Biochemist: The target is an LpdD-like chaperone-like domain-containing protein from Eubacteriales: MDLEVKVGSAPCAVRLILTTTQGRGLCGFLTGGEAHVGGVAYAVPRPKSSGEGLIADLSTICGPGHKDVYAAQTVAKQLCLATNETVCICAGLHLDHASQAQIKEMMDNCTQAAQQAAEAYKKMGGQ

The starting design is a 63-residue minibinder: QQYYGDEPADREAMKAEARAALEEKRKTASPEDMAVLEELFQKFMNSPNDQDLAFDFMFVAWN

Predicted complex (target, then binder):
Amino acid sequence: MDLEVKVGSAPCAVRLILTTTQGRGLCGFLTGGEAHVGGVAYAVPRPKSSGEGLIADLSTICGPGHKDVYAAQTVAKQLCLATNETVCICAGLHLDHASQAQIKEMMDNCTQAAQQAAEAYKKMGGQ
Amino acid sequence: QQYYGDEPADREAMKAEARAALEEKRKTASPEDMAVLEELFQKFMNSPNDQDLAFDFMFVAWN
Repeated sequence: MDLEVKVGSAPCAVRLILTTTQGRGLCGFLTGGEAHVGGVAYAVPRPKSSGEGLIADLSTICGPGHKDVYAAQTVAKQLCLATNETVCICAGLHLDHASQAQIKEMMDNCTQAAQQAAEAYKKMGGQ
Repeated sequence: QQYYGDEPADREAMKAEARAALEEKRKTASPEDMAVLEELFQKFMNSPNDQDLAFDFMFVAWN
């Protein structure tokens, strides 16, 4: 079953499509501007060594010069910690001639998209 | 690349990467763009355990 979340407005809008497995992991595609395959993050939840709470161990794949992996890492980590599930996120975010302020807005929208997706997933009784 | 959530070495690697990215951007970025980057950089450096601030900075600093 798929969830779709859209946050923000052009040109900084982002879209997250998240496929659920009812407790066996989440897989998503995070896009904004010119969608593409830029970076991949894989987050695995584990109990903290202190014994309380969760931590996410991250693995990433990116091509040369692609920094989309940082958006993928943030979203995968946030979903992983919120759901206690393994999460895989592919991200492809690109704006021609973007200012650093626009790129920051796009990243903020990614964080909000992860939050909304986690909330929607939990309301579905997901696990 | 791998990050084992609570490992101090991952944090130090992110700091080194962030410093390198900021200095590379300084070569070509406008004063306005540098102001955005430096604000995000300082937020990360002043909150040493906040991995998400590091990711925020690195995403914005992309080439």

How does it sit?

Structural biologist: Nothing here is measured in a lab; structures and effects alike are computed predictions. The binder's opening strand pairs with the target strand at Leu58 and Thr60. Its third helix lays Phe55 and Phe59 against a largely helical target surface including Tyr70, Ile103 and Met107, while its second helix covers target Gln100 and Lys104.

Biochemist: In the binder's first two helices, Glu17 hydrogen-bonds to target Tyr70, Lys25 grazes target Gln100, and Leu37 rests against it. Do E17R, K25L and L37G together leave affinity intact?

Structural biologist: No, predicted affinity drops sharply, and no reliable bound arrangement emerges. Glycine may weaken the second helix and arginine may disrupt the hydrogen bond, but their effects can't be separated.

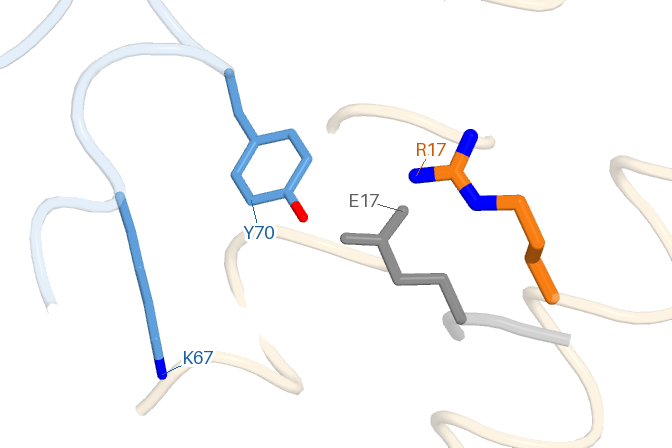
E17R, with the old side chain gray, the new one orange, and target Lys67 and Tyr70 blue. Only one of the repeated predictions is pictured each time, with dashes for its possible hydrogen bonds; the text follows the consensus of the predictions, so the two can differ.

Biochemist: Second-helix Val36 touches target Gln100, Ala101 and Lys104. Is binding diminished in the V36Y variant?

Structural biologist: Yes, predicted binding is diminished. Tyrosine keeps target Gln100 and Lys104 but loses Ala101, and the binder's strand pairing shifts. The ring is probably too bulky here.

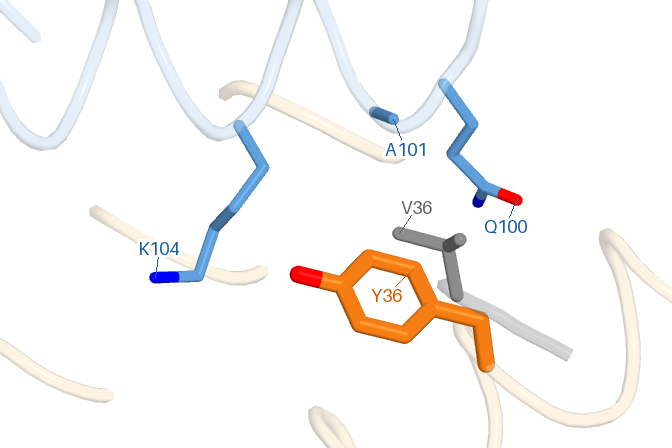
V36Y beside target Gln100, Ala101 and Lys104.

Biochemist: Tyr4, in the loop after the binder's strand, leans on target Asp57. How would you classify Y4K?

Structural biologist: Essentially unchanged in predicted binding, so it isn't kept. Lysine only brushes target Arg46 and Asp57, suggesting the ring contributes little.

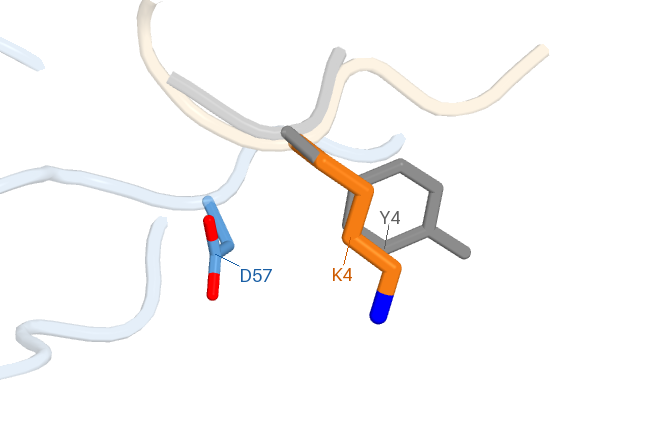
Y4K beside target Asp57.

Biochemist: Binder Phe55 lies against target Leu58, Tyr70, Gln73 and Thr74, and the binder's terminal Asn63 grazes target Lys67. Can I order F55V with N63Q without losing binding?

Structural biologist: No, binding is expected to fall steeply, and the binder can't be placed with confidence. Valine probably can't fill the ring's space, though this pair doesn't isolate it.

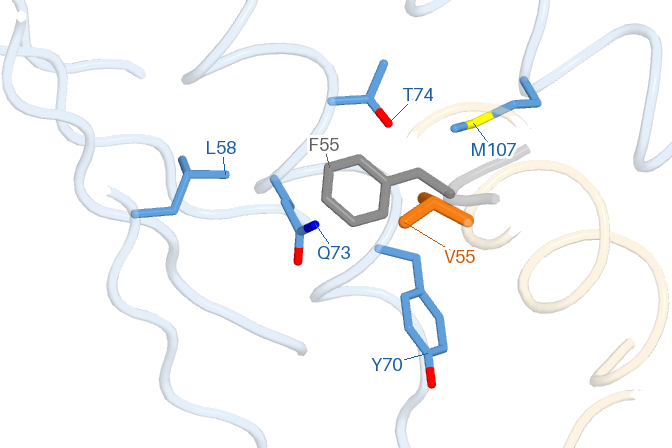
F55V among target Leu58, Tyr70, Gln73, Thr74 and Met107.

Biochemist: Binder Leu37 meets target Gln100, and third-helix Trp62 meets target Lys67. Does L37A with W62F preserve affinity?

Structural biologist: No, modelled affinity drops greatly. There is no trustworthy complex, so contacts can't explain the loss.

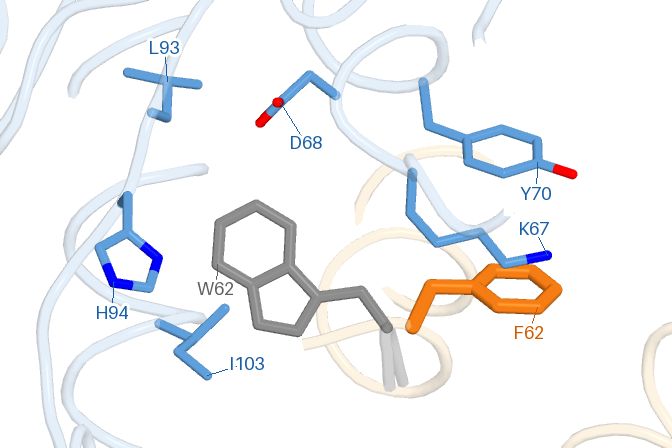
W62F laid onto the earlier design's pose, with target Lys67, Asp68, Tyr70, Leu93, His94 and Ile103.

Biochemist: Asp52, in the binder's third helix, forms a salt bridge with target Lys77. Does D52V diminish binding?

Structural biologist: Yes, in the prediction. Valine touches target Thr74 and Lys77, and the strand pairing shifts. Nonpolar contact apparently can't replace the charge pair.

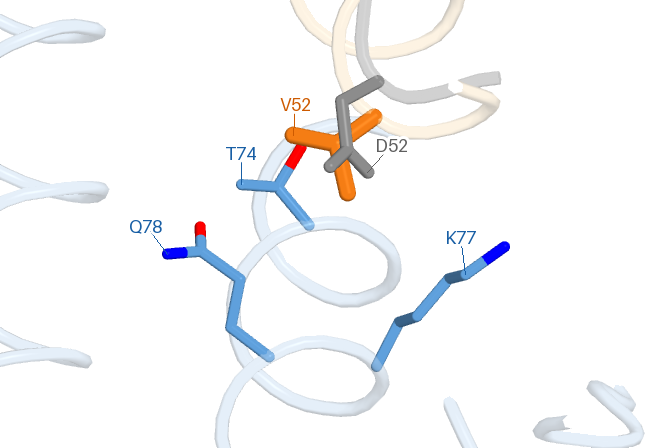
D52V beside target Thr74, Lys77 and Gln78.

Biochemist: One turn along, binder Asp56 rests on target Met107. Is binding increased, decreased or unchanged with D56K?

Structural biologist: Increased, as computed. Lysine keeps that contact, lies along target Lys104 and forms a salt bridge with target Asp108. Pairing with that acid seems to outweigh both the nearby positive charge and some lost strand contacts. This becomes the working design.

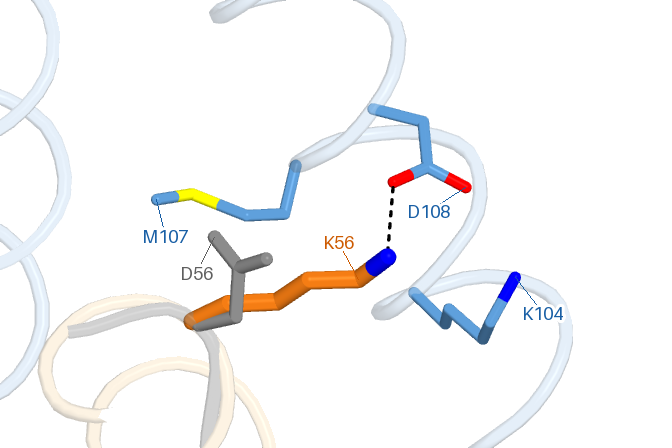
D56K beside target Lys104, Met107 and Asp108.

Biochemist: Binder Val36 still touches target Gln100, Ala101 and Lys104, and third-helix Met58 touches target Tyr70. Can I add V36L and M58Q without worry?

Structural biologist: No, predicted binding drops. Gln58 retains its neighbor, but Leu36 reaches only target Gln100. Binder Glu17, Asp33 and Gln51 lose hydrogen bonds, despite gains near the N-terminus. The longer leucine may displace the helices, though either change could be responsible.

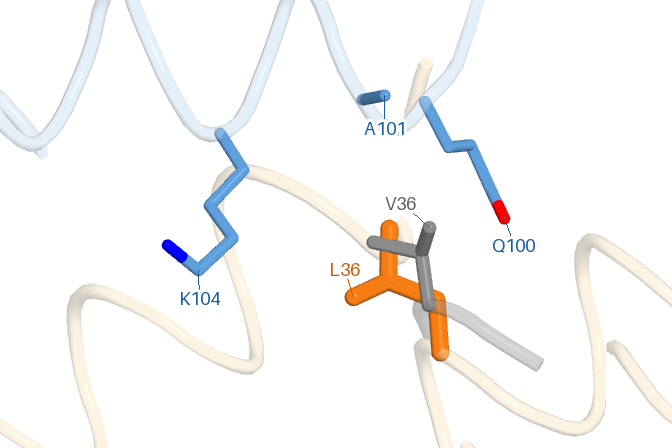
V36L beside target Gln100, Ala101 and Lys104.

Biochemist: Binder Gln1 pairs its backbone with target Thr60, Gln51 hydrogen-bonds to target Lys77, and Lys56 bridges to target Asp108. Does affinity survive Q1K, Q51N and K56V?

Structural biologist: No, computed affinity falls heavily, leaving no dependable placement. Valine can't form the salt bridge and asparagine may be too short for the hydrogen bond, so the losses may compound.

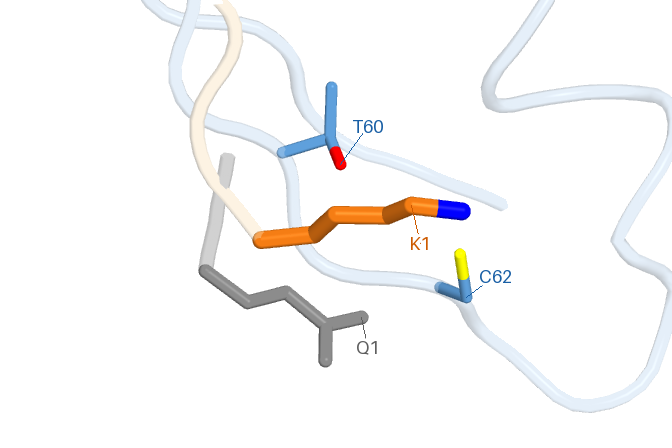
Q1K beside target Thr60 and Cys62.

Biochemist: Binder Glu17 bonds to target Tyr70, while Phe59 nestles among target Lys67, Ala71, Leu93, Ile103 and Met107. Is binding diminished with E17D and F59M?

Structural biologist: Yes, it is predicted to weaken. Methionine keeps the same neighbors, but the shorter Asp17 makes no lasting contact. The cost could be the missing hydrogen bond, a flexible chain replacing a rigid ring, or both.

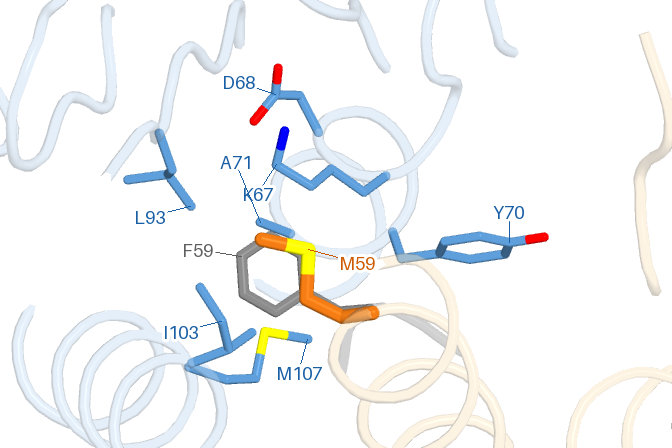
F59M among target Lys67, Asp68, Tyr70, Ala71, Leu93, Ile103 and Met107.

Biochemist: Second-helix Asp33 hydrogen-bonds to the backbone of target Gln100, and binder Phe59 fills that same pocket. How do you classify D33Y with F59V?

Structural biologist: Greatly decreased in predicted binding, with no convincing complex. Valine probably underfills the pocket, while tyrosine may forfeit the backbone bond.

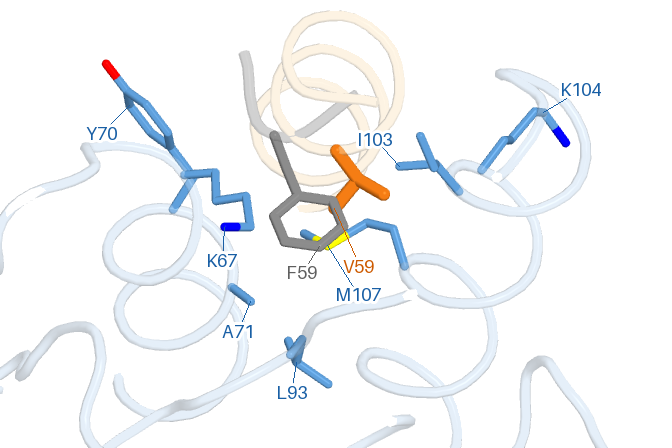
F59V laid onto the earlier design's pose, with target Lys67, Tyr70, Ala71, Leu93, Ile103, Lys104 and Met107.

Biochemist: In the working design, Leu37 touches target Gln100, loop residue Ser47 has no stable partner, and Trp62 now lies against target Tyr70. Can I order L37A, S47N and W62L without losing binding?

Structural biologist: Yes, binding is expected to improve, and all three carry forward. Binder Leu62 contacts target Lys67 and Tyr70, Ala37 just skims target Gln100 as binder Lys25 settles against it, and Asn47 stays free. Since L37A also appears in the unfavorable W62F variant, leucine's fit at 62 is a plausible explanation, though unproven.

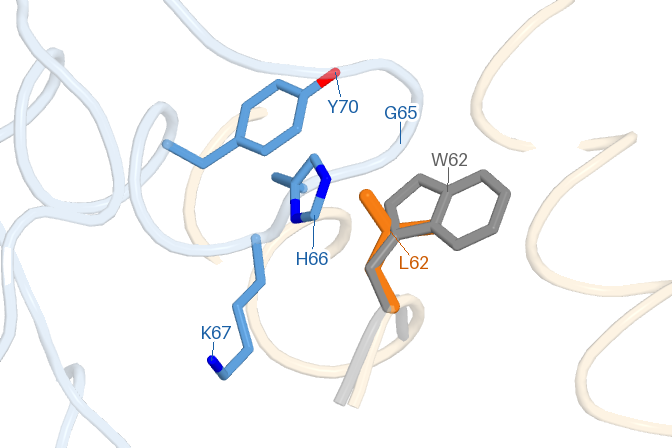
W62L beside target Gly65, His66, Lys67 and Tyr70.

Biochemist: Binder Tyr3 now grazes target Leu58, Asp52 pairs with target Lys77, and Leu62 has those two neighbors. Do Y3F, D52N and L62I leave affinity intact?

Structural biologist: No, predicted affinity drops. Phe3 meets target Thr60 and Ile62 adds target Gly65, but neutral Asn52 only brushes target Thr74 and Lys77. As with D52V, the missing salt bridge is a likely cause.

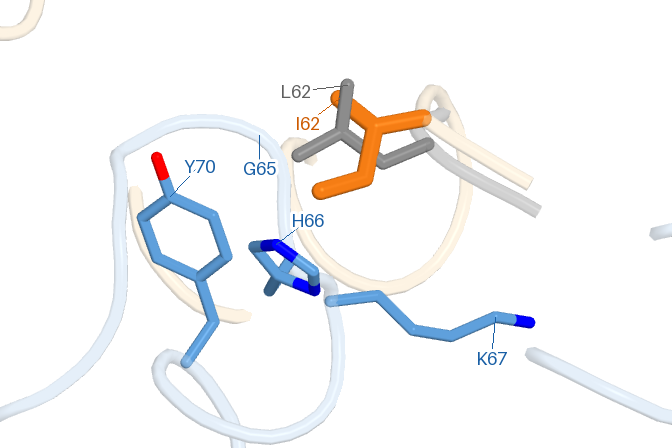
L62I beside target Gly65, His66, Lys67 and Tyr70.

Biochemist: Third-helix Gln51 bonds to target Lys77, and binder Phe55 spans target Leu58, Tyr70, Gln73 and Thr74. Is binding diminished with Q51V and F55L?

Structural biologist: Yes, modelled binding is diminished. Valine touches target Lys77 without a hydrogen bond, and leucine loses target Leu58 and Tyr70. Both losses plausibly matter.

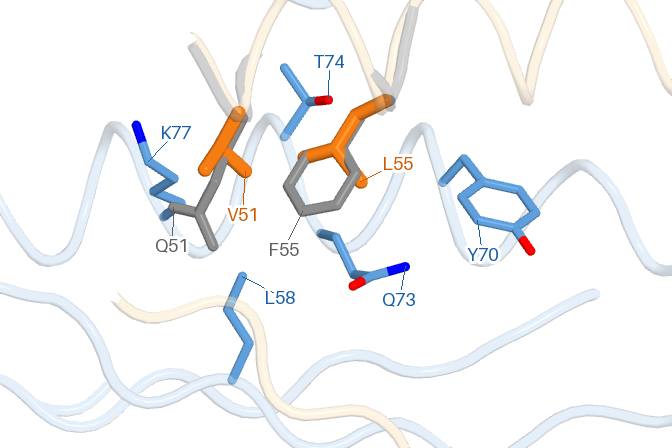
F55L and Q51V with target Leu58, Tyr70, Gln73, Thr74 and Lys77.

Biochemist: Binder Gln2 skims the target strand, Val36 meets target Gln100 and Ala101, and Leu62 meets target Lys67 and Tyr70. Classify Q2E, V36A and L62A together.

Structural biologist: Predicted binding is sharply decreased. Glu2 gains backbone bonding to target Thr60, but Ala36 loses steady contact and Ala62 keeps only target Lys67. Binder Lys25, Asp33 and Leu40 also lose interactions. The alanines are probably too small to seat the helices.

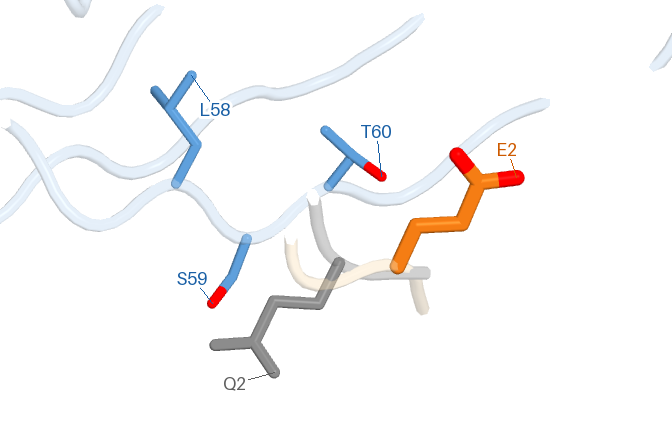
Q2E beside target Leu58, Ser59 and Thr60.

Biochemist: Binder Tyr3 lightly touches target Leu58, Lys56 pairs with target Asp108, and Phe59 occupies its pocket. Can I safely order Y3W, K56H and F59W?

Structural biologist: No, binding is expected to drop. Trp3 pairs with target Leu58 through the backbone, and Trp59 adds target Met106 and a hydrogen bond to target Ile103's backbone. However, His56 lacks the salt bridge, and binder Asp33 and Val60 lose interactions, perhaps because the larger ring at 59 pushes them away.

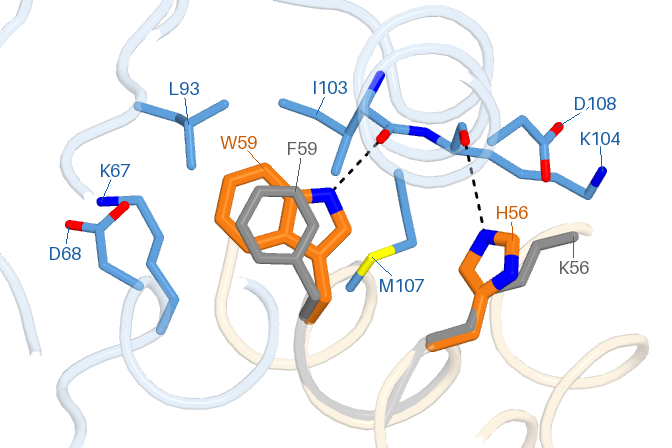
F59W and K56H with target Lys67, Asp68, Leu93, Ile103, Lys104, Met107 and Asp108.

Biochemist: Binder Val36 sits against target Gln100 and Ala101. Does V36T alone leave affinity intact?

Structural biologist: No, computed affinity drops. Threonine keeps only target Gln100. Its shape resembles valine's, so the site seems to care about nonpolar character as well as size.

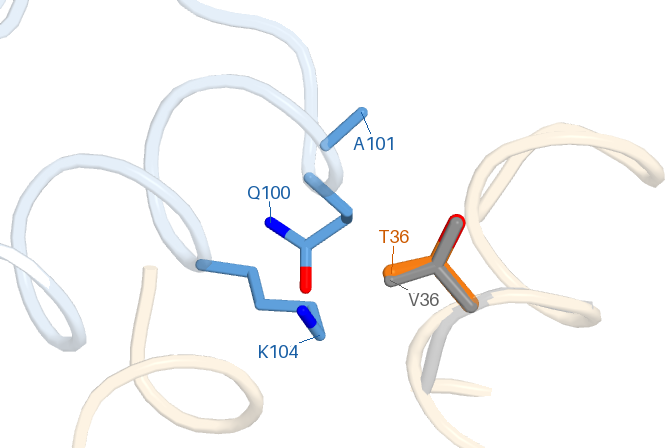
V36T beside target Gln100, Ala101 and Lys104.

Biochemist: In the working design, loop residues Tyr4 and Glu7 have no persistent target contact. Is binding diminished with Y4H and E7D?

Structural biologist: No, predicted binding is enhanced, and both are kept. His4 only brushes target Arg46 and Asp57, and Asp7 stays unengaged. But binder Gly5 bonds through its backbone to target Asp57, while binder Asp6 gains a salt bridge with target Arg46 and a hydrogen bond to target Ser49. The pair probably helps indirectly, by repositioning the loop.

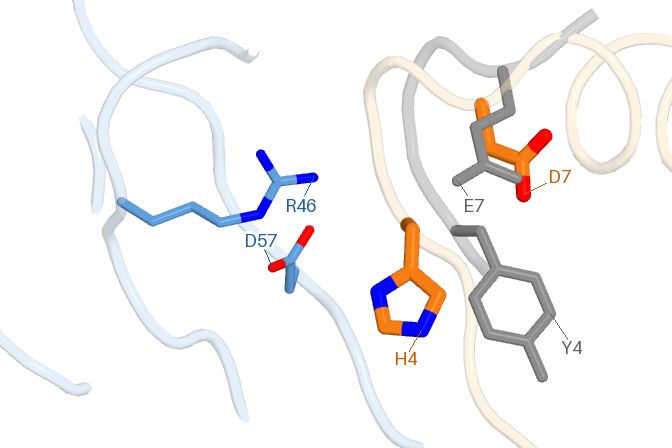
Y4H and E7D with target Arg46 and Asp57.

Biochemist: Which design comes out best overall?

Structural biologist: That one, carrying Y4H, E7D, L37A, S47N, D56K and W62L. Its interface is confidently modelled, and it is predicted to bind far better than the start: QQYHGDDPADREAMKAEARAALEEKRKTASPEDMAVAEELFQKFMNNPNDQDLAFKFMFVALN

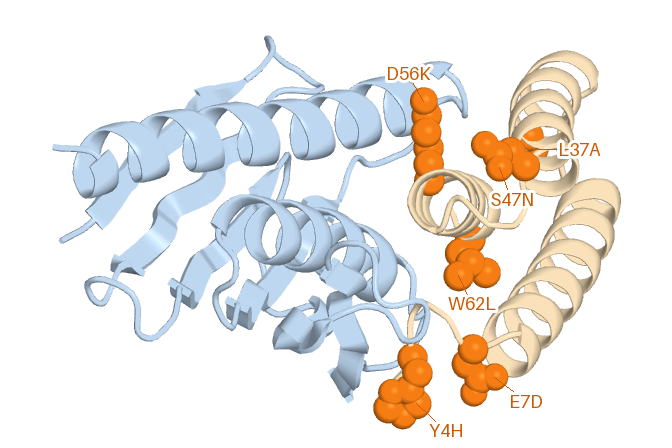
The final complex, with the target pale blue, the binder pale orange, and side chains differing from the start as orange spheres.

Biochemist: What does this target want from a binder?

Structural biologist: The predictions favor a nonpolar core, with binder Phe55 against target Leu58 and Tyr70, and binder Phe59 among target Leu93, Ile103 and Met107. Flanking them, they favor a compact valine at binder position 36 and leucine at 62. Around that core they favor complementary charges: binder Asp52 for target Lys77, Lys56 for target Asp108, and Asp6 for target Arg46. Strand pairing and hydrogen bonds from binder Glu17, Asp33 and Gln51 complete the interface.

They disfavor neutralizing binder position 52, making 36 bulkier or polar, and replacing either phenylalanine, although the evidence on the rings and on position 62 comes only from combined changes.